Designing a minibinder against a MerR-type helix-turn-helix protein

Our target is an HTH MerR-type domain-containing protein from Actinomycetes, or possibly one domain of it. The site is mostly helical, with a short loop, and mixes hydrophobic side chains with charged ones.

Here is the target sequence: MQQIGEVATRVGLSLRTIRHWDELGLVTPSARSTGGFRLYTEDDVERLRFVKTLKPLDLGLDQIRALMAVIDGARADLDAGRPVGDDARDRLALYRTAAESRIEALHARIHGLELLSRELRALSEPRTGDADD

And here is our starting minibinder, 68 residues long: SRFRRMLAQAREFLREQAAANDLDDPEALEAYRNIRRAFLRLLREVLEEEGGEELEEDAAEFAAEEDQ

Structure prediction before any mutation:
């Protein structure tokens, strides 16, 4: 297990962010040391990384907490040999749909930058012949 | 019904999204509207599976909120 300082370095988060997510119940350390310091398992670190990857969706912290709870419940059902419930599947579909909408928007921005890059290359490179069209 | 439960969940998601972001920012507003349109598409698929004129009115109300 690792203390919060090493964990912060590993995941690229501030100490305030990691503490705040614990206070919200979003990512809770699996143990406390004798001195009361937060102790994180590898699974806890992976959960911190997962929450960090959600930042491009611009979700509120309550939305992130709800998503994590739905995922945890769905995984528990599957591990027990039960199907994921209809309400959980529907909630996950909404989060997936929101993520796919963001992905589409990012692709459009990438395409725009690719066009700009080609134009700048054409203008900045030496030429021995025709002018640009 | 499944449609009404999903509609309520979609509205809740969008309320929380709007609260977490500054919608006076044009990029944030565009992202919010894109999510709403995507949710409308998903909800219409669920509606086609369930059917019913009463649910069509709920879908129309949700769609109309985009035009505000």
């Amino acid at each position: 297990m690792q203390q919060i300082g090493e964990v912060a370095t590993r995941v690229g988060l501030s100490l305030r962010t990691i503490r705040h997510w614990d206070e919200l119940g979003l990512v809770t350390p699996s143990a406390r040391s004798t001195g009361g310091f937060r102790l994180y398992t590898e699974d806890d670190v992976e959960r911190l990384r997962f929450v960090k990857t959600l930042k491009p969706l611009d979700l509120g912290l309550d939305q992130i907490r709800a998503l994590m709870a739905v995922i945890d419940g769905a995984r528990a059902d599957l591990d027990a040999g039960r199907p994921v419930g209809d309400d959980a599947r529907d909630r996950l579909a909404l989060y997936r749909t929101a993520a796919e909408s963001r992905i589409e928007a990012l692709h459009a921005r990438i395409h725009g930058l690719e066009l700009l890059s080609r134009e700048l290359r054409a203008l900045s490179e030496p030429r021995t012949g025709d002018a640009d069209d | 019904s499944r449609f009404r439960r999903m509609l309520a969940q979609a509205r809740e998601f969008l309320r929380e999204q709007a609260a977490a972001n500054d919608l006076d920012d044009p990029e944030a507003l565009e992202a919010y509207r894109n999510i709403r349109r995507a949710f409308l598409r998903l909800l219409r698929e669920v509606l086609e599976e369930e059917g019913g004129e009463e649910l069509e009115e709920d879908a129309a109300e949700f769609a109309a909120e985009e035009d505000q």

Every structure and binding effect we discuss is computed, and none is measured in a laboratory.

On the binder's first helix, R2 and M6 meet target D90, F13 lies against target L59, Y95 and A98, and Q17 hydrogen-bonds to the target backbone at L57 and D58. On its second helix, I35, F39 and L42 cover the target stretch from A93 to A98. Each candidate makes replacements in the best binder so far, which we call the baseline.

1. We begin with E to Y at position 16, Q to I at position 17 and N to L at position 34. This variant shows poorer predicted binding. It cannot be placed reliably on the target, so we reason from the old contacts. Isoleucine cannot make the side-chain hydrogen bonds that binder Q17 offers target L57, D58 and Q63, though any of the three replacements could be responsible.

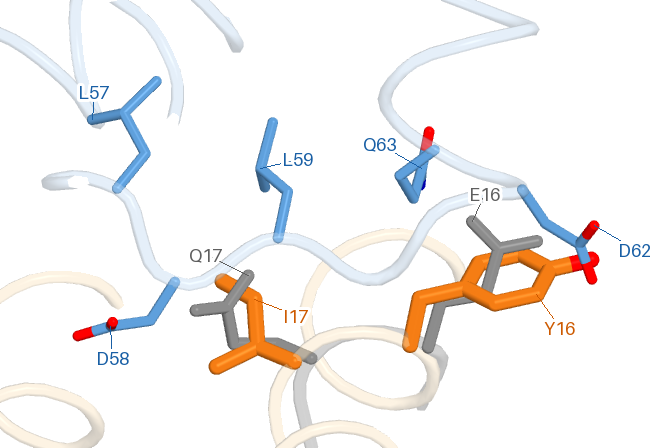
Binder Q to I at position 17 and E to Y at position 16, with old side chains gray, new ones orange, and target L57, D58, L59, D62 and Q63 blue. Throughout, dashed lines are the polar contacts of just the one model drawn; the discussion ignores those that don't recur across predictions.

2. Next come E to L at position 27, A to L at position 38 and L to Q at position 42. In the prediction, this looks like a far worse binder than the baseline. No dependable structure emerges. Binder L42 rests against target A93, where a polar glutamine may fit poorly, but we cannot separate that from the two new leucines.

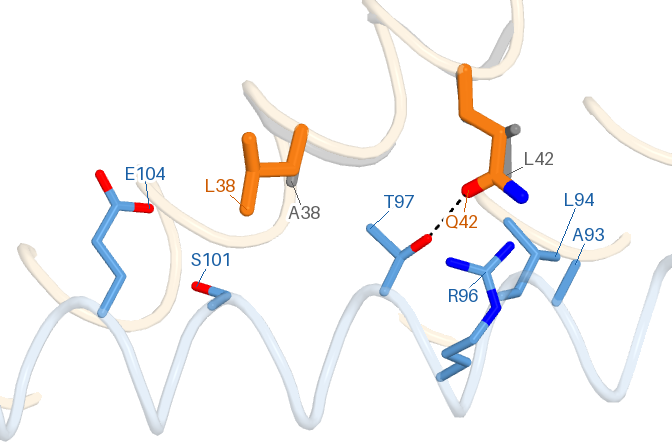
Binder L to Q at position 42 and A to L at position 38, with target A93, L94, T97 and S101.

3. Now take A to E at position 10, alone. This sequence is predicted to bind far more loosely. Binder A10 only grazes target L94, and the new arrangement is uncertain. Plausibly, a larger, charged side chain is hard to accommodate beside that leucine.

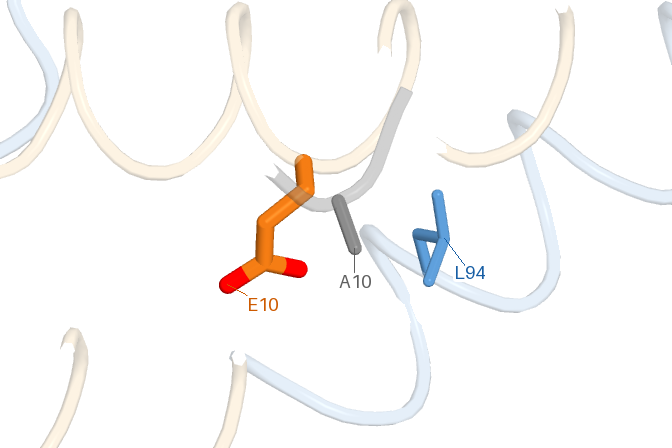
Binder A to E at position 10, laid onto the earlier pose, with target L94.

4. This candidate combines A to F at position 10, N to R at position 21 and N to T at position 34. Set against the baseline, its computed binding is far inferior. With no trustworthy placement, we can only suggest causes: phenylalanine may crowd target L94, or binder N21's hydrogen bond to the backbone of target D58 may be missed.

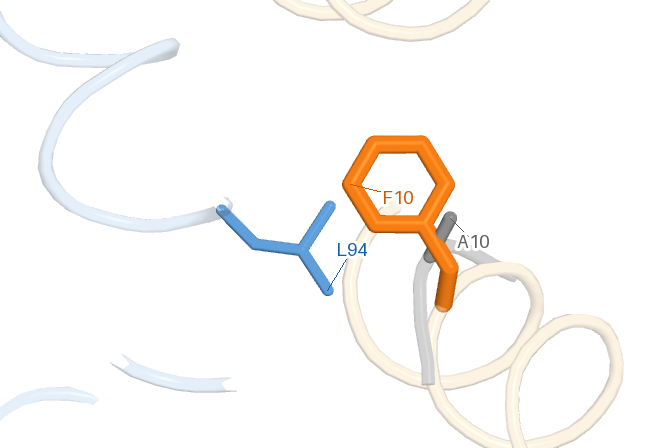
Binder A to F at position 10, laid onto the earlier pose, with target L94.

5. Consider Q to W at position 17. Its predicted affinity is higher than the baseline's, and we carry it forward. Tryptophan gives up the hydrogen bond to target Q63, keeps hydrogen bonding to the backbone of target L57 and D58, and adds packing against target D58 and L59. The likely advantage is that its indole ring offers both a hydrogen-bond donor and a broad nonpolar face.

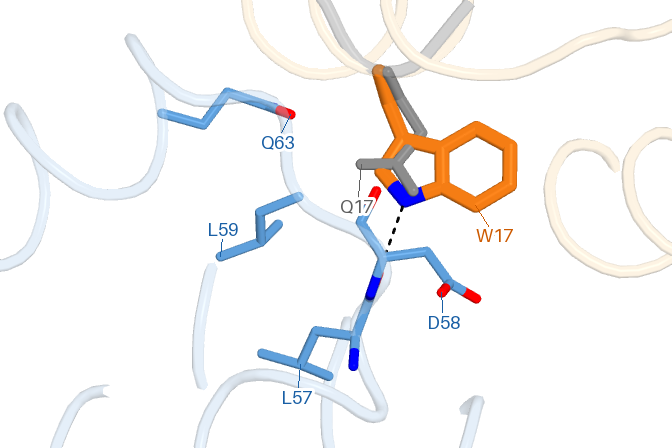
Binder Q to W at position 17, with target L57, D58, L59 and Q63.

6. Here we have W to S at position 17, N to L at position 21 and F to E at position 39. The variant shows much poorer predicted binding. Its position on the target is unresolved. It replaces two residues that hold the target loop, along with the ring covering target L94, T97 and A98, so both patches may suffer.

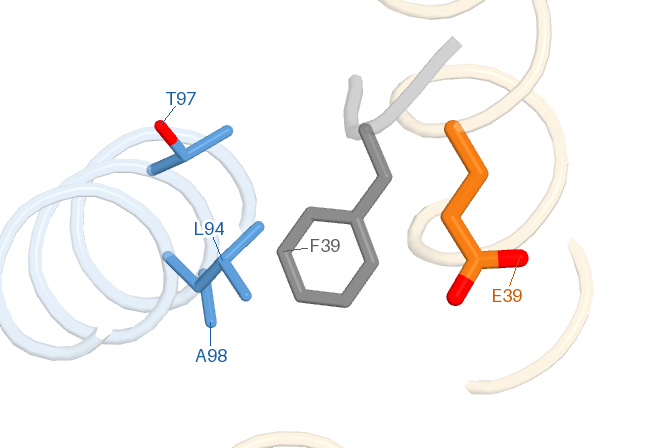
Binder F to E at position 39, laid onto the earlier pose, with target L94, T97 and A98.

7. What about F to E at position 39 by itself? As modelled, it looks like a far worse binder than the baseline. Where phenylalanine spans target L94, T97 and A98, glutamate reaches only L94. The binder shifts, its W17 leaves target L59, and its N34 loses a backbone hydrogen bond with target S101. This suggests that the hydrophobic ring helps seat the whole binder.

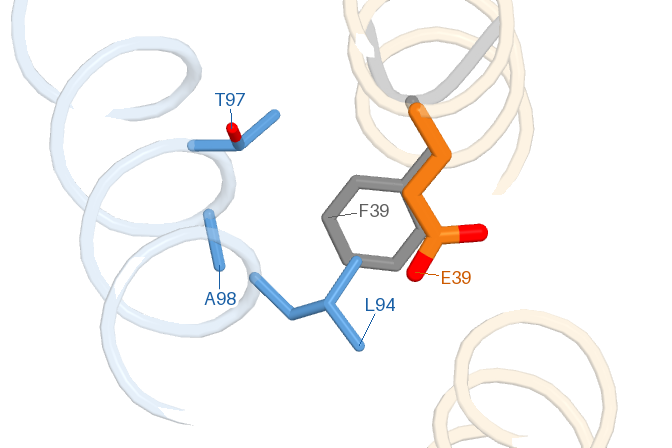
Binder F to E at position 39, with target L94, T97 and A98.

8. We turn to W to H at position 17. This sequence is expected to bind more loosely. Histidine retains the hydrogen bond to the backbone of target L57, but loses the one to D58 and the packing on the target loop. The smaller, more polar ring apparently does only part of tryptophan's job.

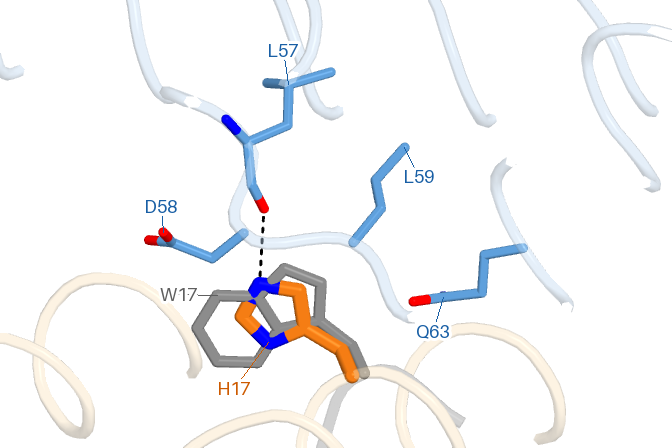
Binder W to H at position 17, with target L57, D58, L59 and Q63.

9. Now we combine A to L at position 10, I to N at position 35 and L to S at position 42. Compared with the baseline, predicted binding is far inferior. No reliable complex results. Polar side chains replace the hydrophobic ones facing target A98 and A93, and position 10 again grows beside target L94. Either change in character could hurt.

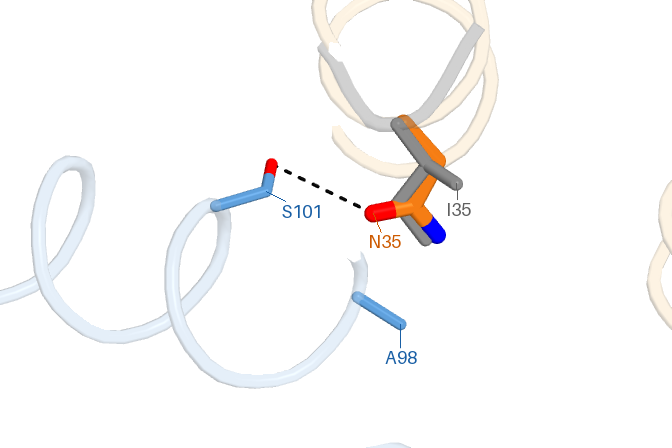
Binder I to N at position 35, with target A98 and S101.

10. This candidate pairs Q to M at position 9 with A to R at position 31. Its computed affinity is higher, and it becomes the baseline. Binder Q9 touches target R91, whereas the flexible, nonpolar methionine also reaches target D90 and L94. Binder R31 forms a salt bridge with target D58 and lies against target R102, despite their like charges. Either replacement, or both, could supply the gain.

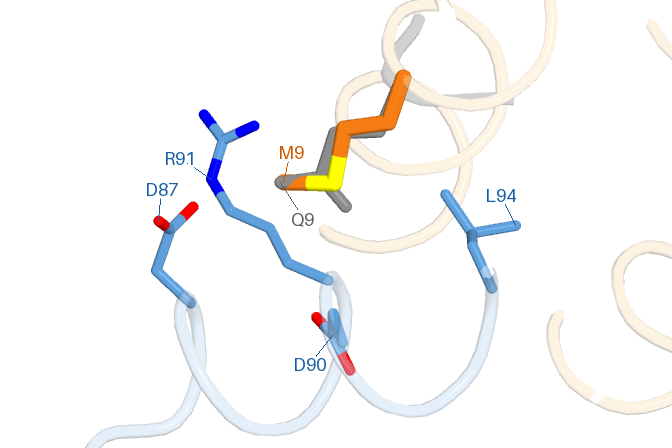
Binder Q to M at position 9, with target D87, D90, R91 and L94.

11. Next are R to H at position 2 and W to K at position 17. The variant shows far poorer binding in the prediction. We have no secure view of its contacts. Mostly neutral histidine is unlikely to preserve binder R2's salt bridge with target D90, and lysine has no flat ring to lay against the target loop.

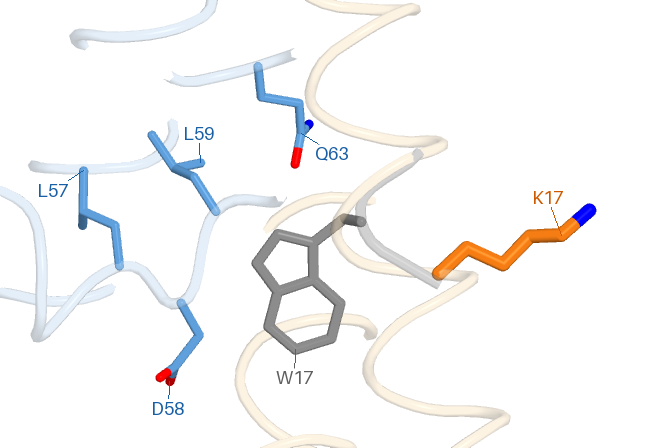
Binder W to K at position 17, laid onto the earlier pose, with target L57, D58, L59 and Q63.

12. Take E to D at position 16. By computation, it looks like neither a better nor a worse binder, and the baseline stays. Both acids touch target Q63, so the shorter side chain seems to serve equally well.

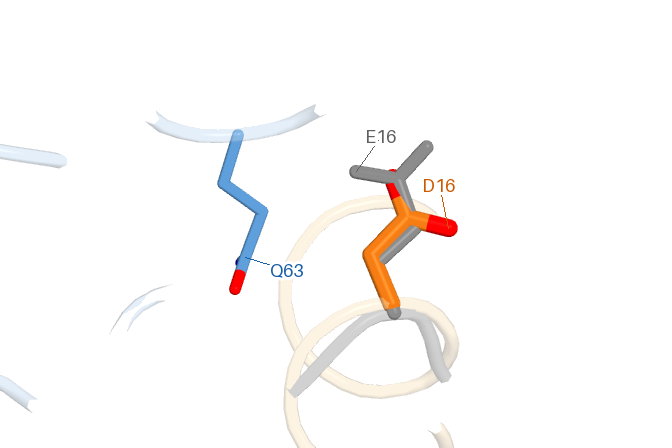
Binder E to D at position 16, with target Q63.

13. Here the replacements are W to F at position 17, R to A at position 31 and L to A at position 42. The sequence is predicted to bind much more loosely. Binder F17 still touches target D58, but loses target L59 and has no ring donor for the backbone hydrogen bonds. Binder A31 forfeits the salt bridge, and A42 lets go of target A93 and L94. Packing gained elsewhere, on target L94 and A98, apparently cannot offset these combined losses.

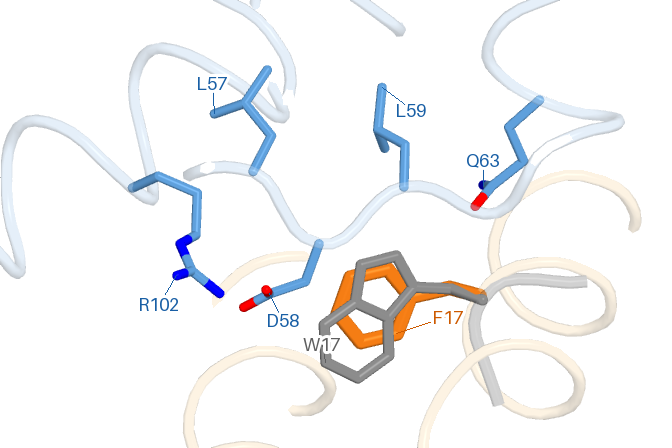
Binder W to F at position 17, with target L57, D58, L59, Q63 and R102.

14. Consider F to L at position 13, R to Q at position 31 and N to Q at position 34. Set against the baseline, modelled binding is inferior. Binder L13 keeps target Y95 and gains L94, but loses the ring's reach to L59 and A98. Binder Q31 trades the salt bridge for a hydrogen bond to the backbone of target P56, while binder Q34 makes a backbone hydrogen bond with target S101. The losses seem to outweigh even a new salt bridge from binder R41 to target E104.

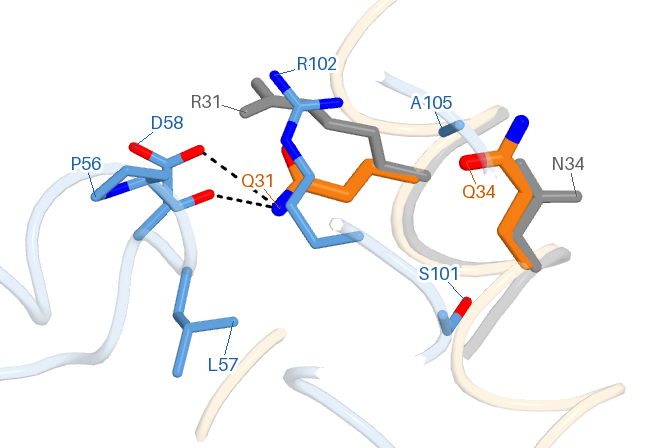
Binder R to Q at position 31 and N to Q at position 34, with target P56, D58, S101 and R102.

15. Now we pair E to D at position 16 with R to M at position 31. Predicted affinity seems about the same, so neither is kept. Binder D16 still meets target Q63. Methionine loses the salt bridge to target D58, but nestles against target L57 and R102 without arginine's charge repulsion. Those effects may roughly cancel.

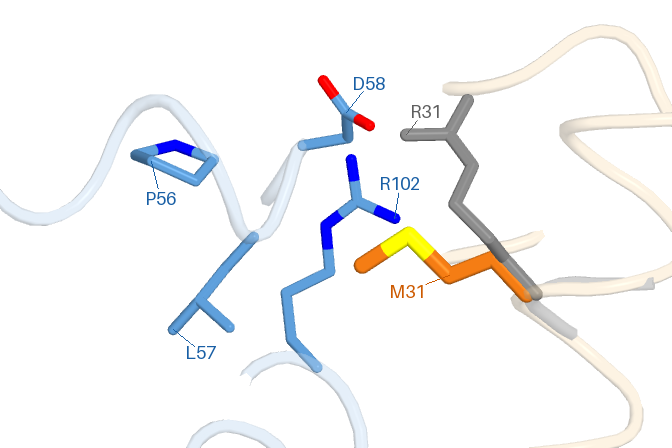
Binder R to M at position 31, with target P56, L57, D58 and R102.

16. This candidate carries A to P at position 8, A to K at position 28 and R to M at position 31. It shows better predicted binding, and all three enter the baseline. Binder K28 now supplies the salt bridge to target D58, while binder M31 lies against target L57 and R102. That division of labour may explain the gain, although P8, with no steady target contact, could act indirectly. Binder M6 and A10 also gain target L94, and M9 gains target D87, while binder L42 leaves target A93.

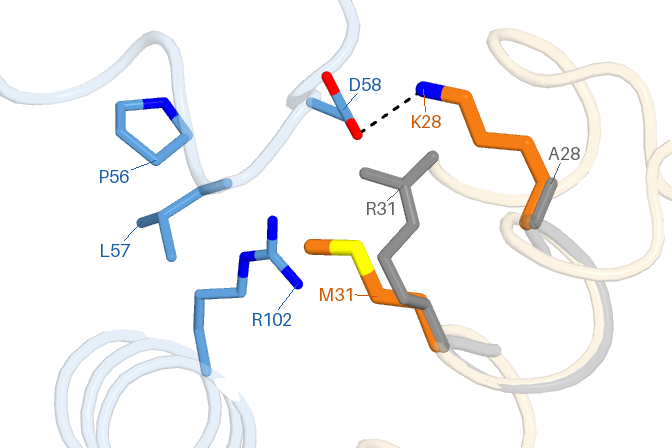
Binder R to M at position 31 and A to K at position 28, with target P56, L57, D58 and R102.

17. On this baseline we revisit E to D at position 16. As predicted here, the variant looks neither better nor worse, and is not retained. The contact with target Q63 again survives the shortening.

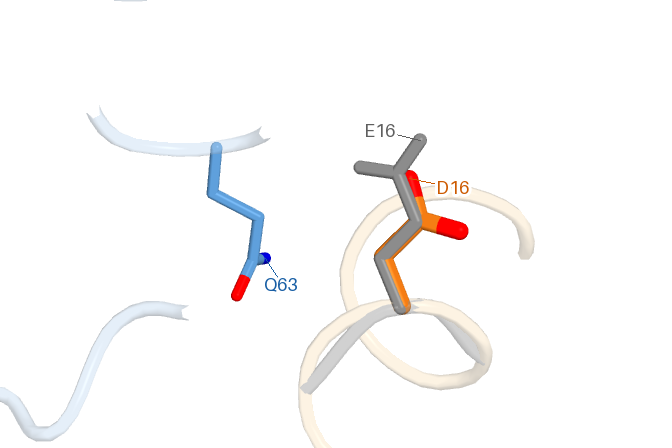
Binder E to D at position 16, with target Q63.

18. Take E to D at position 16 together with E to A at position 49. The sequence is expected to bind about as tightly, and the baseline stands. Binder D16 maintains contact with target Q63, and neither side chain at position 49 steadily engages the target.

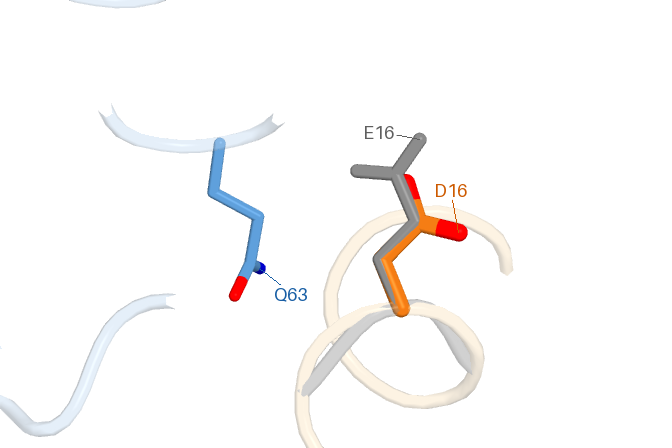
Binder E to D at position 16, with target Q63.

Our best design overall is candidate 16, predicted to bind far better than the start, with a confidently modelled interface. Its new residues are P8, M9, W17, K28 and M31.

Here is its sequence: SRFRRMLPMAREFLREWAAANDLDDPEKLEMYRNIRRAFLRLLREVLEEEGGEELEEDAAEFAAEEDQ

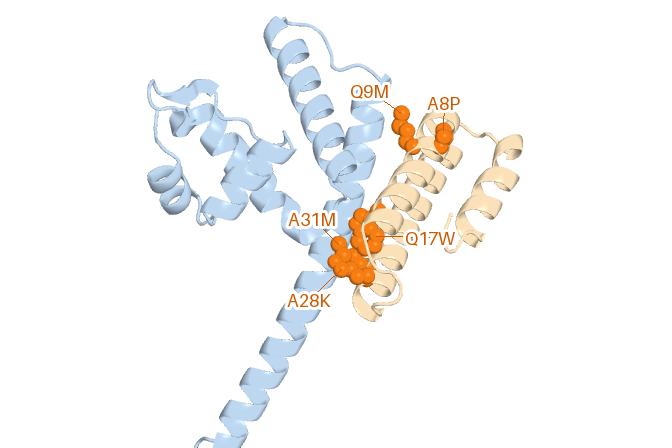
The whole final complex, with the target pale blue, the binder pale orange and side chains that differ from the start as orange spheres.

So what does this target want? Most clearly, the predictions favor tryptophan at binder position 17, to hydrogen-bond and pack at the target loop, and phenylalanine at 39, to cover target L94, T97 and A98. On evidence from combined replacements, they also favor an aromatic ring at binder position 13, methionines at 9 and 31, and a positive charge within reach of target D58, here at binder position 28. Salt bridges from binder R2 and R5 to target D90, and from binder E27 to target R109, add to the modelled interface, though none is tested alone. Binder position 16 accepts either acid. The predictions argue against an acid at binder position 39, against smaller rings at 17, and against a negative charge, and probably bulk, in place of the alanine at 10.